Changing a nanobody at its interface with a DUF995 protein

The target was a DUF995 domain-containing protein from Hyphomicrobiales, and the sequence used may represent one domain of it. Its site spanned several strands and adjoining loops, with isoleucines, tyrosines, exposed backbone and a group of positively charged side chains.

Target sequence: MMRALAVLLFSALAVPQAFADRLDAREIRQVVPGDWSGTYKDAPIVLSIAADGTVKGRYSGISATGHWTIKRVRDGDDRICLTFSSIISATKCGELFRSGNSVIYGYINRGKPRLWLRRS

Starting nanobody (VHH): QVQLQESGGGLVQAGSSLRLACAATGSTSGIEIMGWYRQAPGKQRGMVAIINRKGITQYADSVKGRFTISRDNAKNTVYLQMNSLKPEDTATYYCHAMKFDPSGGDLDFTMYWGQGTQVTVSS

Structure prediction before any mutation:
């Protein structure tokens, strides 16, 4: 009972704020290229993202390269997909949000962003 | 849950060799990456060497040519052969594993850490 009520309260508070800052496909293309540092799942991450779709990254000391694309969703929640294909072979897609001109965040799970990045 | 048990640390003179081993037990299905990190006092924990299930490796620049990581997938065990040890290699060495969630697949993983084993290299 108390856990279910607490989850609903967190979800309600997070959802209105998340909608205000969501990036569409055009905004993702404009904002995302650049050099970023921050956290993914609370561990340090550094990303160099190029407009041509390439990505270089370092996560917990592990270097990887890959690419990024935009997945357009029928009802308007455009997503960024990061794909790595070297020692870490994985693709993760999610909504992306901004806070001001220098911070992006996303990959929300249970009301909590997994990815936080500040422009370097 | 995954448990990681390290062995093989110790005190040695510079130029010596050590071999670390780490066995994974418990819910080991889905462990894609195993490896070794190290932390010296006052420093951040840093990657030393990692290996994925297919045997693809990555090393820190400071250990390339001296350290070799290997993996026995059947035993869920990772090894670090450390040759030509230097005082700068002195640290607590932590076994590491990344277990990927097959239902979530991509970039959705859990990190596991051993309790650490001390390696001390005297000059």
């Amino acid at each position: 009972m108390m856990r279910a009520l607490a989850v609903l309260l967190f979800s309600a508070l997070a959802v209105p704020q998340a909608f205000a800052d969501r990036l569409d496909a055009r905004e993702i293309r404009q904002v995302v290229p650049g050099d970023w540092s921050g956290t993914y799942k609370d561990a340090p991450i550094v990303l160099s993202i190029a407009a041509d779709g390439t990505v270089k990254g370092r996560y917990s000391g592990i270097s990887a390269t890959g690419h990024w694309t935009i997945k357009r969703v029928r009802d308007g929640d455009d997503r960024i997909c990061l794909t790595f294909s070297s020692i870490i072979s994985a693709t993760k897609c999610g909504e992306l949000f901004r806070s001001g001109n220098s911070v992006i965040y996303g990959y929300i799970n249970r009301g909590k962003p997994r990815l936080w990045l500040r422009r370097s | 849950q995954v448990q990681l048990q390290e062995s093989g640390g110790g005190l040695v003179q510079a130029g010596s060799s050590l071999r670390l081993a780490c066995a994974a037990t418990g819910s080991t299905s889905g462990i894609e990456i195993m490896g070794w990190y190290r932390q010296a006092p006052g420093k951040q924990r840093g990657m030393v060497a990692i290996i994925n299930r297919k045997g693809i490796t990555q090393y820190a620049d400071s250990v390339k040519g001296r350290f070799t990581i290997s993996r026995d997938n059947a035993k869920n065990t990772v090894y670090l052969q450390m040759n030509s040890l230097k005082p700068e290699d002195t640290a607590t060495y932590y076994c590491h594993a990344m277990k990927f969630d097959p239902s979530g697949g991509d970039l959705d993983f859990t990190m596991y850490w051993g309790q650490g084993t001390q390696v001390t290299v005297s000059s």

All structures and binding effects described here were computed, and none was measured in an experiment. Residues are numbered sequentially along each chain, without an antibody numbering scheme.

In the starting binder's CDR2, I50, N52 and I56 gathered around target I87, while N52 and Q58 hydrogen-bonded to the target backbone. Framework residues Y37 and M47 met target S60 and G61. In CDR3, M98 and M111 rested on target Y59, D106 and L107 lay along target A90 to K92, and D108 formed salt bridges with target K41 and R114. Each trial changed the best design so far, called the parent.

Trial 1. T57->S + L107->I left predicted binding essentially unchanged. Binder L107 had lain against target Y40, A90 and K92, with a hydrogen bond from its backbone to Y40. Isoleucine, which branches closer to the backbone, kept only the A90 contact. Binder position 57 grazed target I87 with either side chain. The leucine's other contacts therefore appeared dispensable, and the parent was kept.

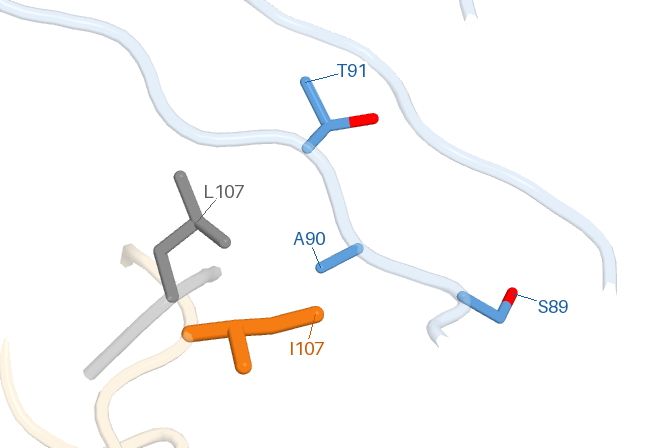
L107->I near target S89, A90 and T91, with the old binder laid onto the new pose, the old side chain gray, the new one orange and target residues blue. Dashes in these pictures mark polar contacts in a single prediction; the discussion ignores those that don't recur across predictions.

Trial 2. T57->P + D106->Y + L107->I scored below the parent. Binder D106 had sat against target A90 and T91, whereas tyrosine only brushed target T91, K92 and N109. The backbone of binder I107 bonded to target K92, but binder I56 lost its contact with target I87. Proline may have distorted CDR2, or removing a negative charge near basic residues may have been costly. The changes were dropped.

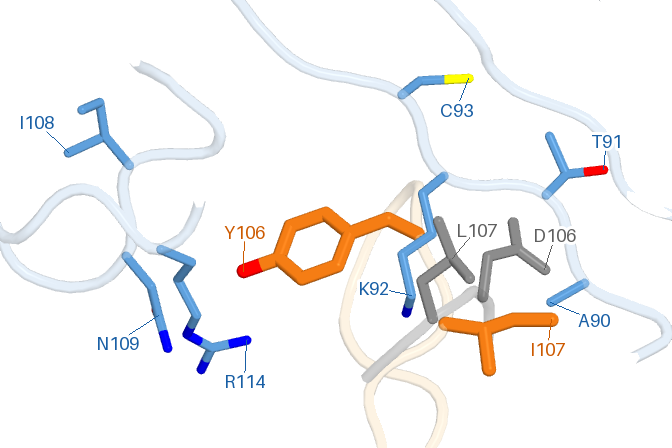
L107->I and D106->Y near target A90, T91, K92 and N109, with the old binder laid onto the new pose.

Trial 3. E32->D + L107->K + F109->L + M111->Q was predicted to strengthen binding. Binder F109 had hardly reached target K41, but leucine settled against target Y40 and Y59 and bonded to K41 through its backbone. Binder Q111 exchanged methionine's contact with target Y59 for a hydrogen bond to target S60. The backbone of binder K107 bonded to target K92, binder D108 gained a hydrogen bond to target Y40, and binder D32 skimmed target I87. The smaller leucine may have let CDR3 sit closer, although no change was tested alone. This design became the parent.

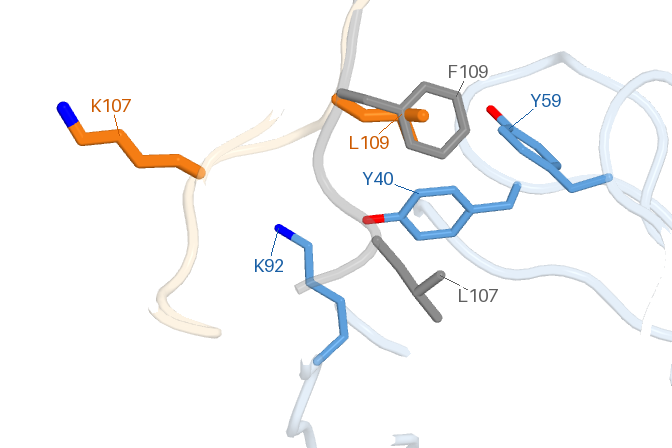
L107->K and F109->L with target Y40, Y59 and K92, the old binder overlaid on the new pose.

Trial 4. N52->S + F100->Y + D106->F + D108->S was far inferior by the score. The variant could not be placed reliably on the target, so only the old contacts offered clues. Binder D106 and D108 had both formed salt bridges with target R114, binder N52 had bonded to the backbone of target I87, and binder F100 had leaned on target S89. Removing both acids while shortening the asparagine plausibly cost too much polar support. The parent stayed.

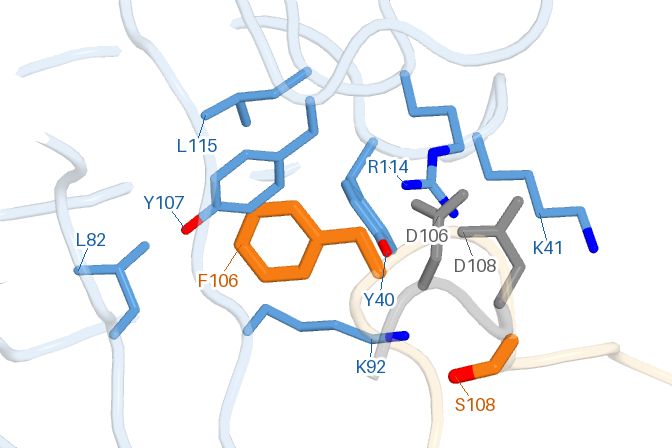
D106->F and D108->S near target Y40, K41, K92 and R114, with the variant laid onto the parent's pose.

Trial 5. With I56->E + Q58->H, predicted binding was greatly reduced, and no dependable pose emerged. In the parent, binder I56 had touched target I87, and binder Q58 had hydrogen-bonded to the backbone of target S63. Glutamate would put a charge beside a nonpolar side chain, while the more rigid histidine might miss the bond that glutamine reached. Either could explain the result, and neither was kept.

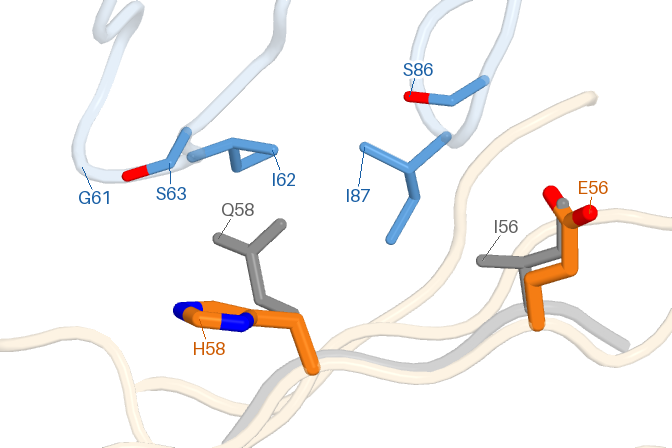
Q58->H and I56->E near target I62, S63 and I87, with the variant laid onto the parent's pose.

Trial 6. G104->Q + D106->Q + Q111->F underperformed in silico. Binder position 104 lost its backbone pairing with target T91. Binder Q106 found hydrogen bonds to target K92 and C93 but gave up the salt bridge to target R114. Binder F111 lay on target Y59 instead of bonding to target S60, while binder M98 lost target Y59 and binder I33 lost target I62. The new contacts apparently did not repay these losses, so the parent remained.

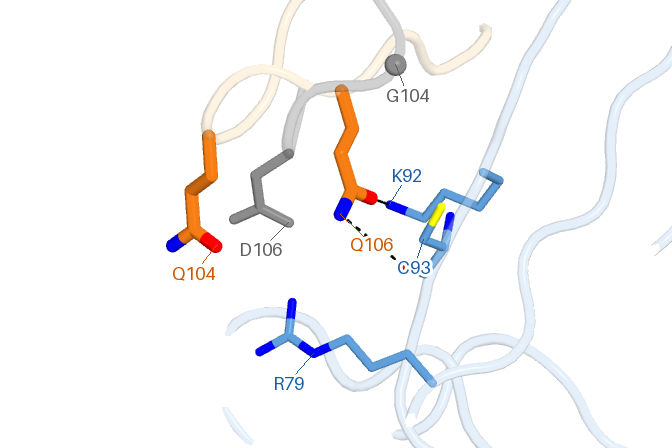
D106->Q and G104->Q with target R79, K92 and C93, the old binder overlaid on the new pose.

Trial 7. D32->N + F100->W + S103->P scored about level with the parent. The aromatic ring at binder position 100 moved from target S89 to A90. Binder positions 32 and 103 lost faint contacts with target I87 and T91, and binder I33 came away from target I62. A larger ring seemed to offer no net gain in this combination, and nothing was carried forward.

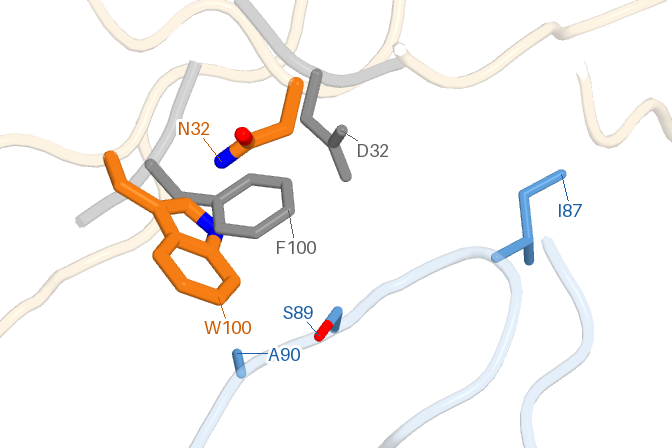
F100->W and D32->N with target I87, S89 and A90.

Trial 8. After I56->V + D106->E, predicted binding was about the same. Binder V56 still rested on target I87. Binder E106 lost aspartate's salt bridge and backbone hydrogen bond to target R114, and only grazed target R79 and C93. This suggested that a negative charge in the area mattered more than that particular pairing. The parent was retained.

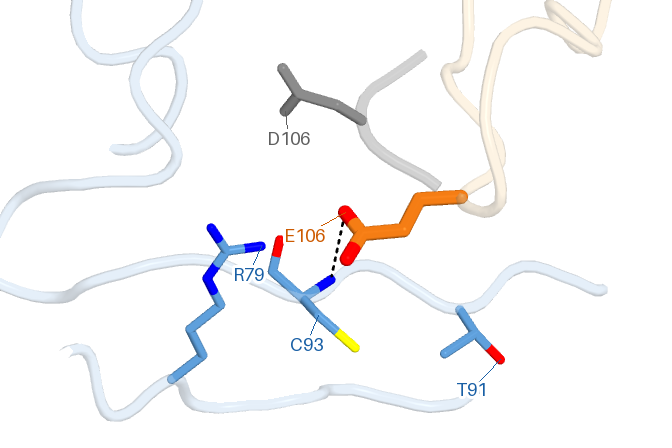
D106->E with target R79, T91 and C93, the old binder overlaid on the new pose.

Trial 9. T57->Y + M98->I + S103->R + D106->L scored far below the parent. The pose shifted, and binder positions 106 and 108 both lost their salt bridges to target R114. Binder I98 did not reproduce methionine's contact with target Y59, binder R103 found no steady partner, and binder Y57 remained peripheral. Removing an acid and adding a base probably suited this positive surface poorly, though the lost methionine may also have mattered. The variant was discarded.

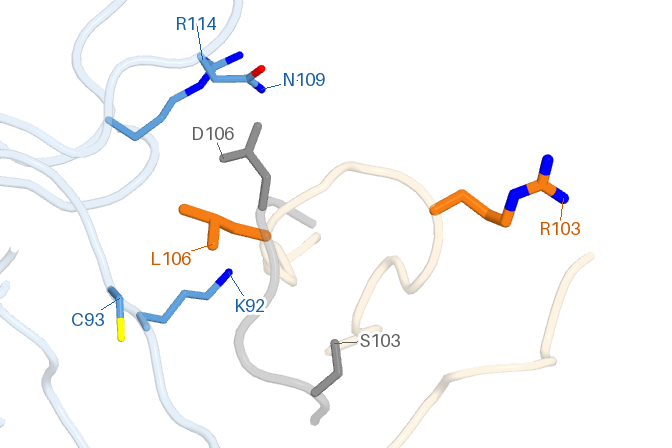
D106->L and S103->R with target K92, C93, N109 and R114.

Trial 10. I50->L + I56->V + D108->E + T110->V was predicted to weaken binding sharply. Binder L50 and V56 preserved their nonpolar contacts. Binder D108, however, had engaged target Y40, K41 and R114, and glutamate kept just a trace of the K41 contact. Binder V110 had no steady partner, binder M98 left target Y59, and the backbone bond to target K41 passed from binder L109 to K107. The contacts suggested that length mattered as well as charge at position 108, without isolating that change. The parent stood.

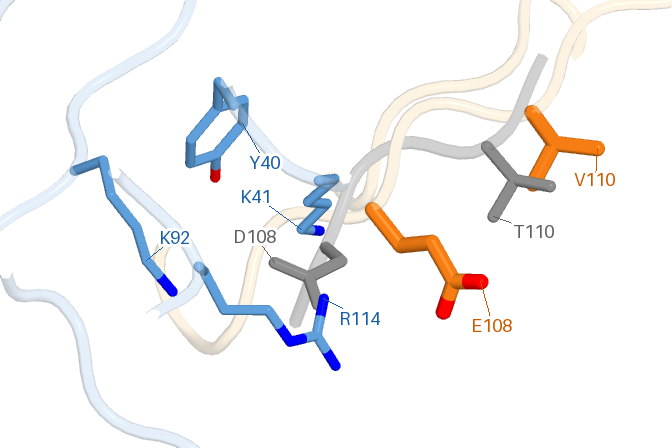
D108->E and T110->V with target Y40, K41, K92 and R114.

Trial 11. I50->L + N52->S + T57->S underperformed badly in silico and gave no trustworthy pose. Binder I50 had fitted against target I62 and I87, with binder N52 bonded to the I87 backbone. Because serine at binder position 57 had been tolerated in trial 1, suspicion fell on the altered branching at 50 or the shorter reach at 52. Each had already appeared in a much poorer variant, but never alone. None of these changes was adopted.

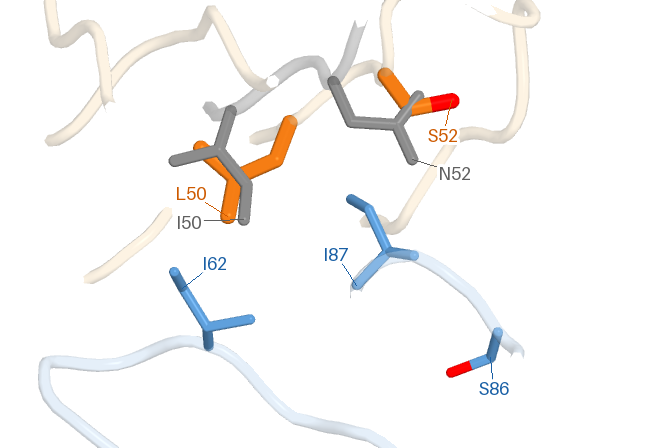
I50->L and N52->S with target I62, S86 and I87.

Trial 12. I56->S + D101->Y was superior by the score. Binder D101 had lacked a steady partner, whereas tyrosine hydrogen-bonded to target K41. The pose shifted, bringing binder Y37 against target S60 and binder D106 against target T91 and K92. In exchange, binder S56 only brushed target I87, binder N52 lost its bond to that residue's backbone, and binder I33 left target I62. The tyrosine's reach and the new seating plausibly outweighed the looser CDR2. Both changes entered the parent.

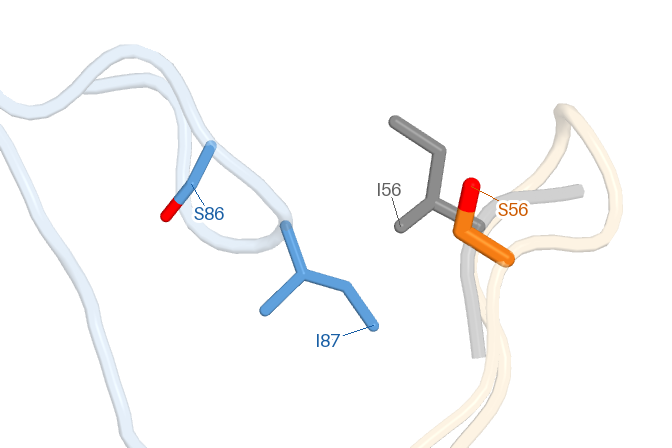
I56->S with target S86 and I87.

Trial 13. M98->Q + Y101->H + D106->N + D108->E reduced predicted binding severely, leaving the pose uncertain. In the parent, binder D106 and D108 had both paired with target K92, and binder D108 and Y101 had engaged target K41. Binder M98 had rested on target Y59. Although each replacement looked modest, together they removed one charge, displaced another, shortened a hydrogen-bonding side chain and made a nonpolar one polar. Any of these could have contributed, and the parent was kept.

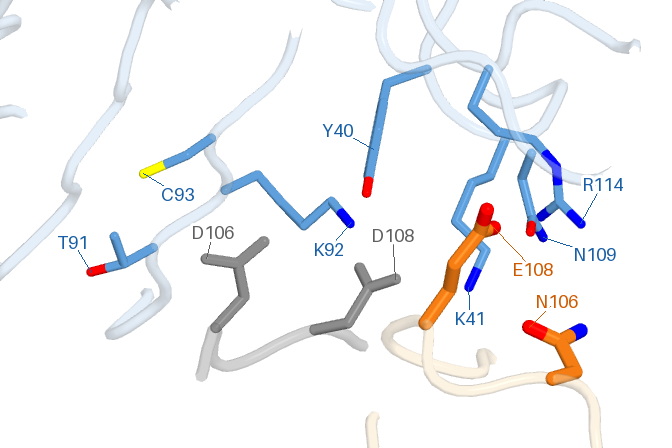
D108->E and D106->N near target Y40, K41, K92 and R114, with the variant laid onto the parent's pose.

Trial 14. F100->W + K107->T was inferior by the score. Binder K107 had run along target S89 and A90, hydrogen-bonding to S89 and pairing backbones with target T91, but threonine made no lasting contact. Binder W100 touched only target A90, where phenylalanine had also covered I88 and S89. Binder I33 and N52 regained their earlier contacts, while binder Y101 lost target K41 and binder D106 lost target T91. Since tryptophan had been tolerated in trial 7, albeit in another parent, losing the lysine seemed the likelier cause. Both changes were set aside.

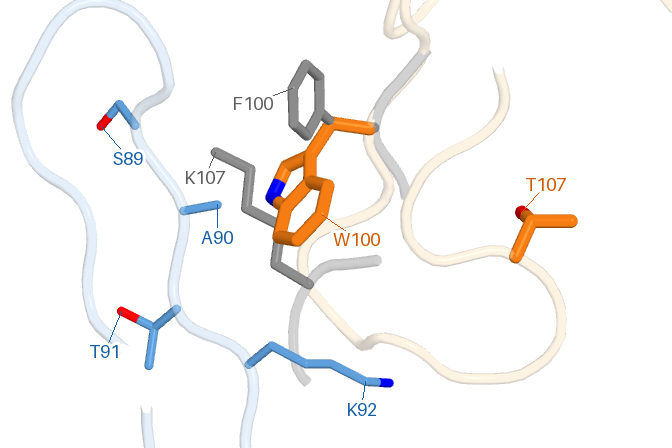
K107->T and F100->W with target S89, A90, T91 and K92, the old binder overlaid on the new pose.

Trial 15. T57->M + M98->V scored far below the parent, and the complex could not be modelled with confidence. Binder T57 had only skimmed target I87, whereas binder M98 had lain against target Y59. A short, branched valine probably could not span the same distance. That reading fitted the poor results with isoleucine and glutamine if the position needed both length and nonpolar character, although each had come with other changes. The parent stayed.

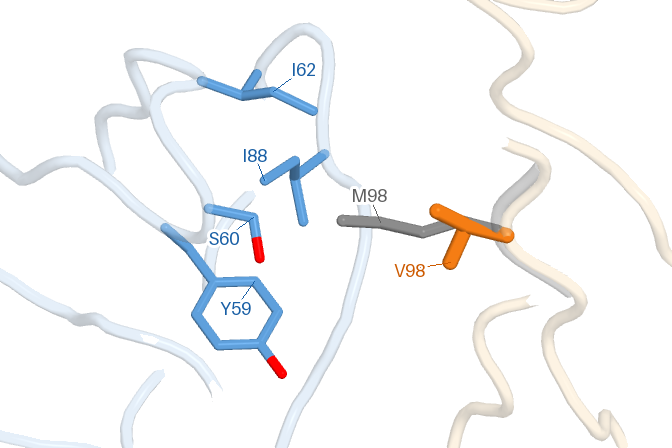
M98->V near target Y59, S60, I62 and I88, with the variant laid onto the parent's pose.

Trial 16. F100->T + P102->T + T110->D outperformed the parent in silico. Binder T110 had scarcely met target K41, and aspartate formed a salt bridge with it. Binder T100 gave up most of the ring's contacts, and binder position 102 still had no steady partner. Binder I33 and M98 gained contact with target I62, and binder N52 recovered its bond to the target I87 backbone, while binder K107 lost its bond to the target S89 backbone. The added acid was a plausible contributor, though reduced bulk or greater loop freedom may also have helped. All three changes were kept.

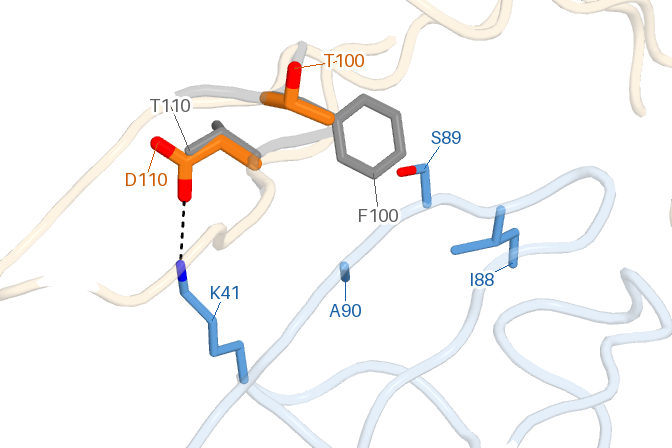
F100->T and T110->D with target K41, I88, S89 and A90.

The design from trial 16 was the best overall, scoring far above the start with a confidently predicted interface. It carried E32->D + I56->S + F100->T + D101->Y + P102->T + L107->K + F109->L + T110->D + M111->Q.

Final nanobody: QVQLQESGGGLVQAGSSLRLACAATGSTSGIDIMGWYRQAPGKQRGMVAIINRKGSTQYADSVKGRFTISRDNAKNTVYLQMNSLKPEDTATYYCHAMKTYTSGGDKDLDQYWGQGTQVTVSS

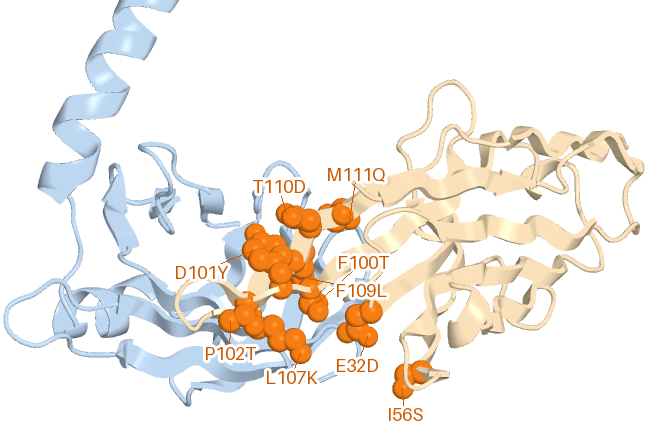
The whole final complex, with the target pale blue, the binder pale orange and side chains that differ from the start as orange spheres.

Against this target, the predictions favored an acidic CDR3 facing target K41, K92 and R114, with aspartates at binder positions 106, 108 and 110. Between them, binder K107 followed target S89 to T91, and binder L109 joined the long, nonpolar M98 on target Y59. Binder Y101 supplied a hydrogen bond to target K41, and binder Q111 and Y37 bonded to target S60. Around target I62 and I87, the favored design kept isoleucines at binder positions 33 and 50, with the amides of binder N52 and Q58 reaching the target backbone. Binder positions 56 and 100 tolerated small polar residues.

The predictions disfavored variants that removed the charge at binder position 106, replaced D108 even with glutamate, put threonine at 107, replaced M98, altered I50, N52 or Q58, or placed an acid at 56. Because every trial combined changes, these preferences were better supported as combinations than as rules for single residues.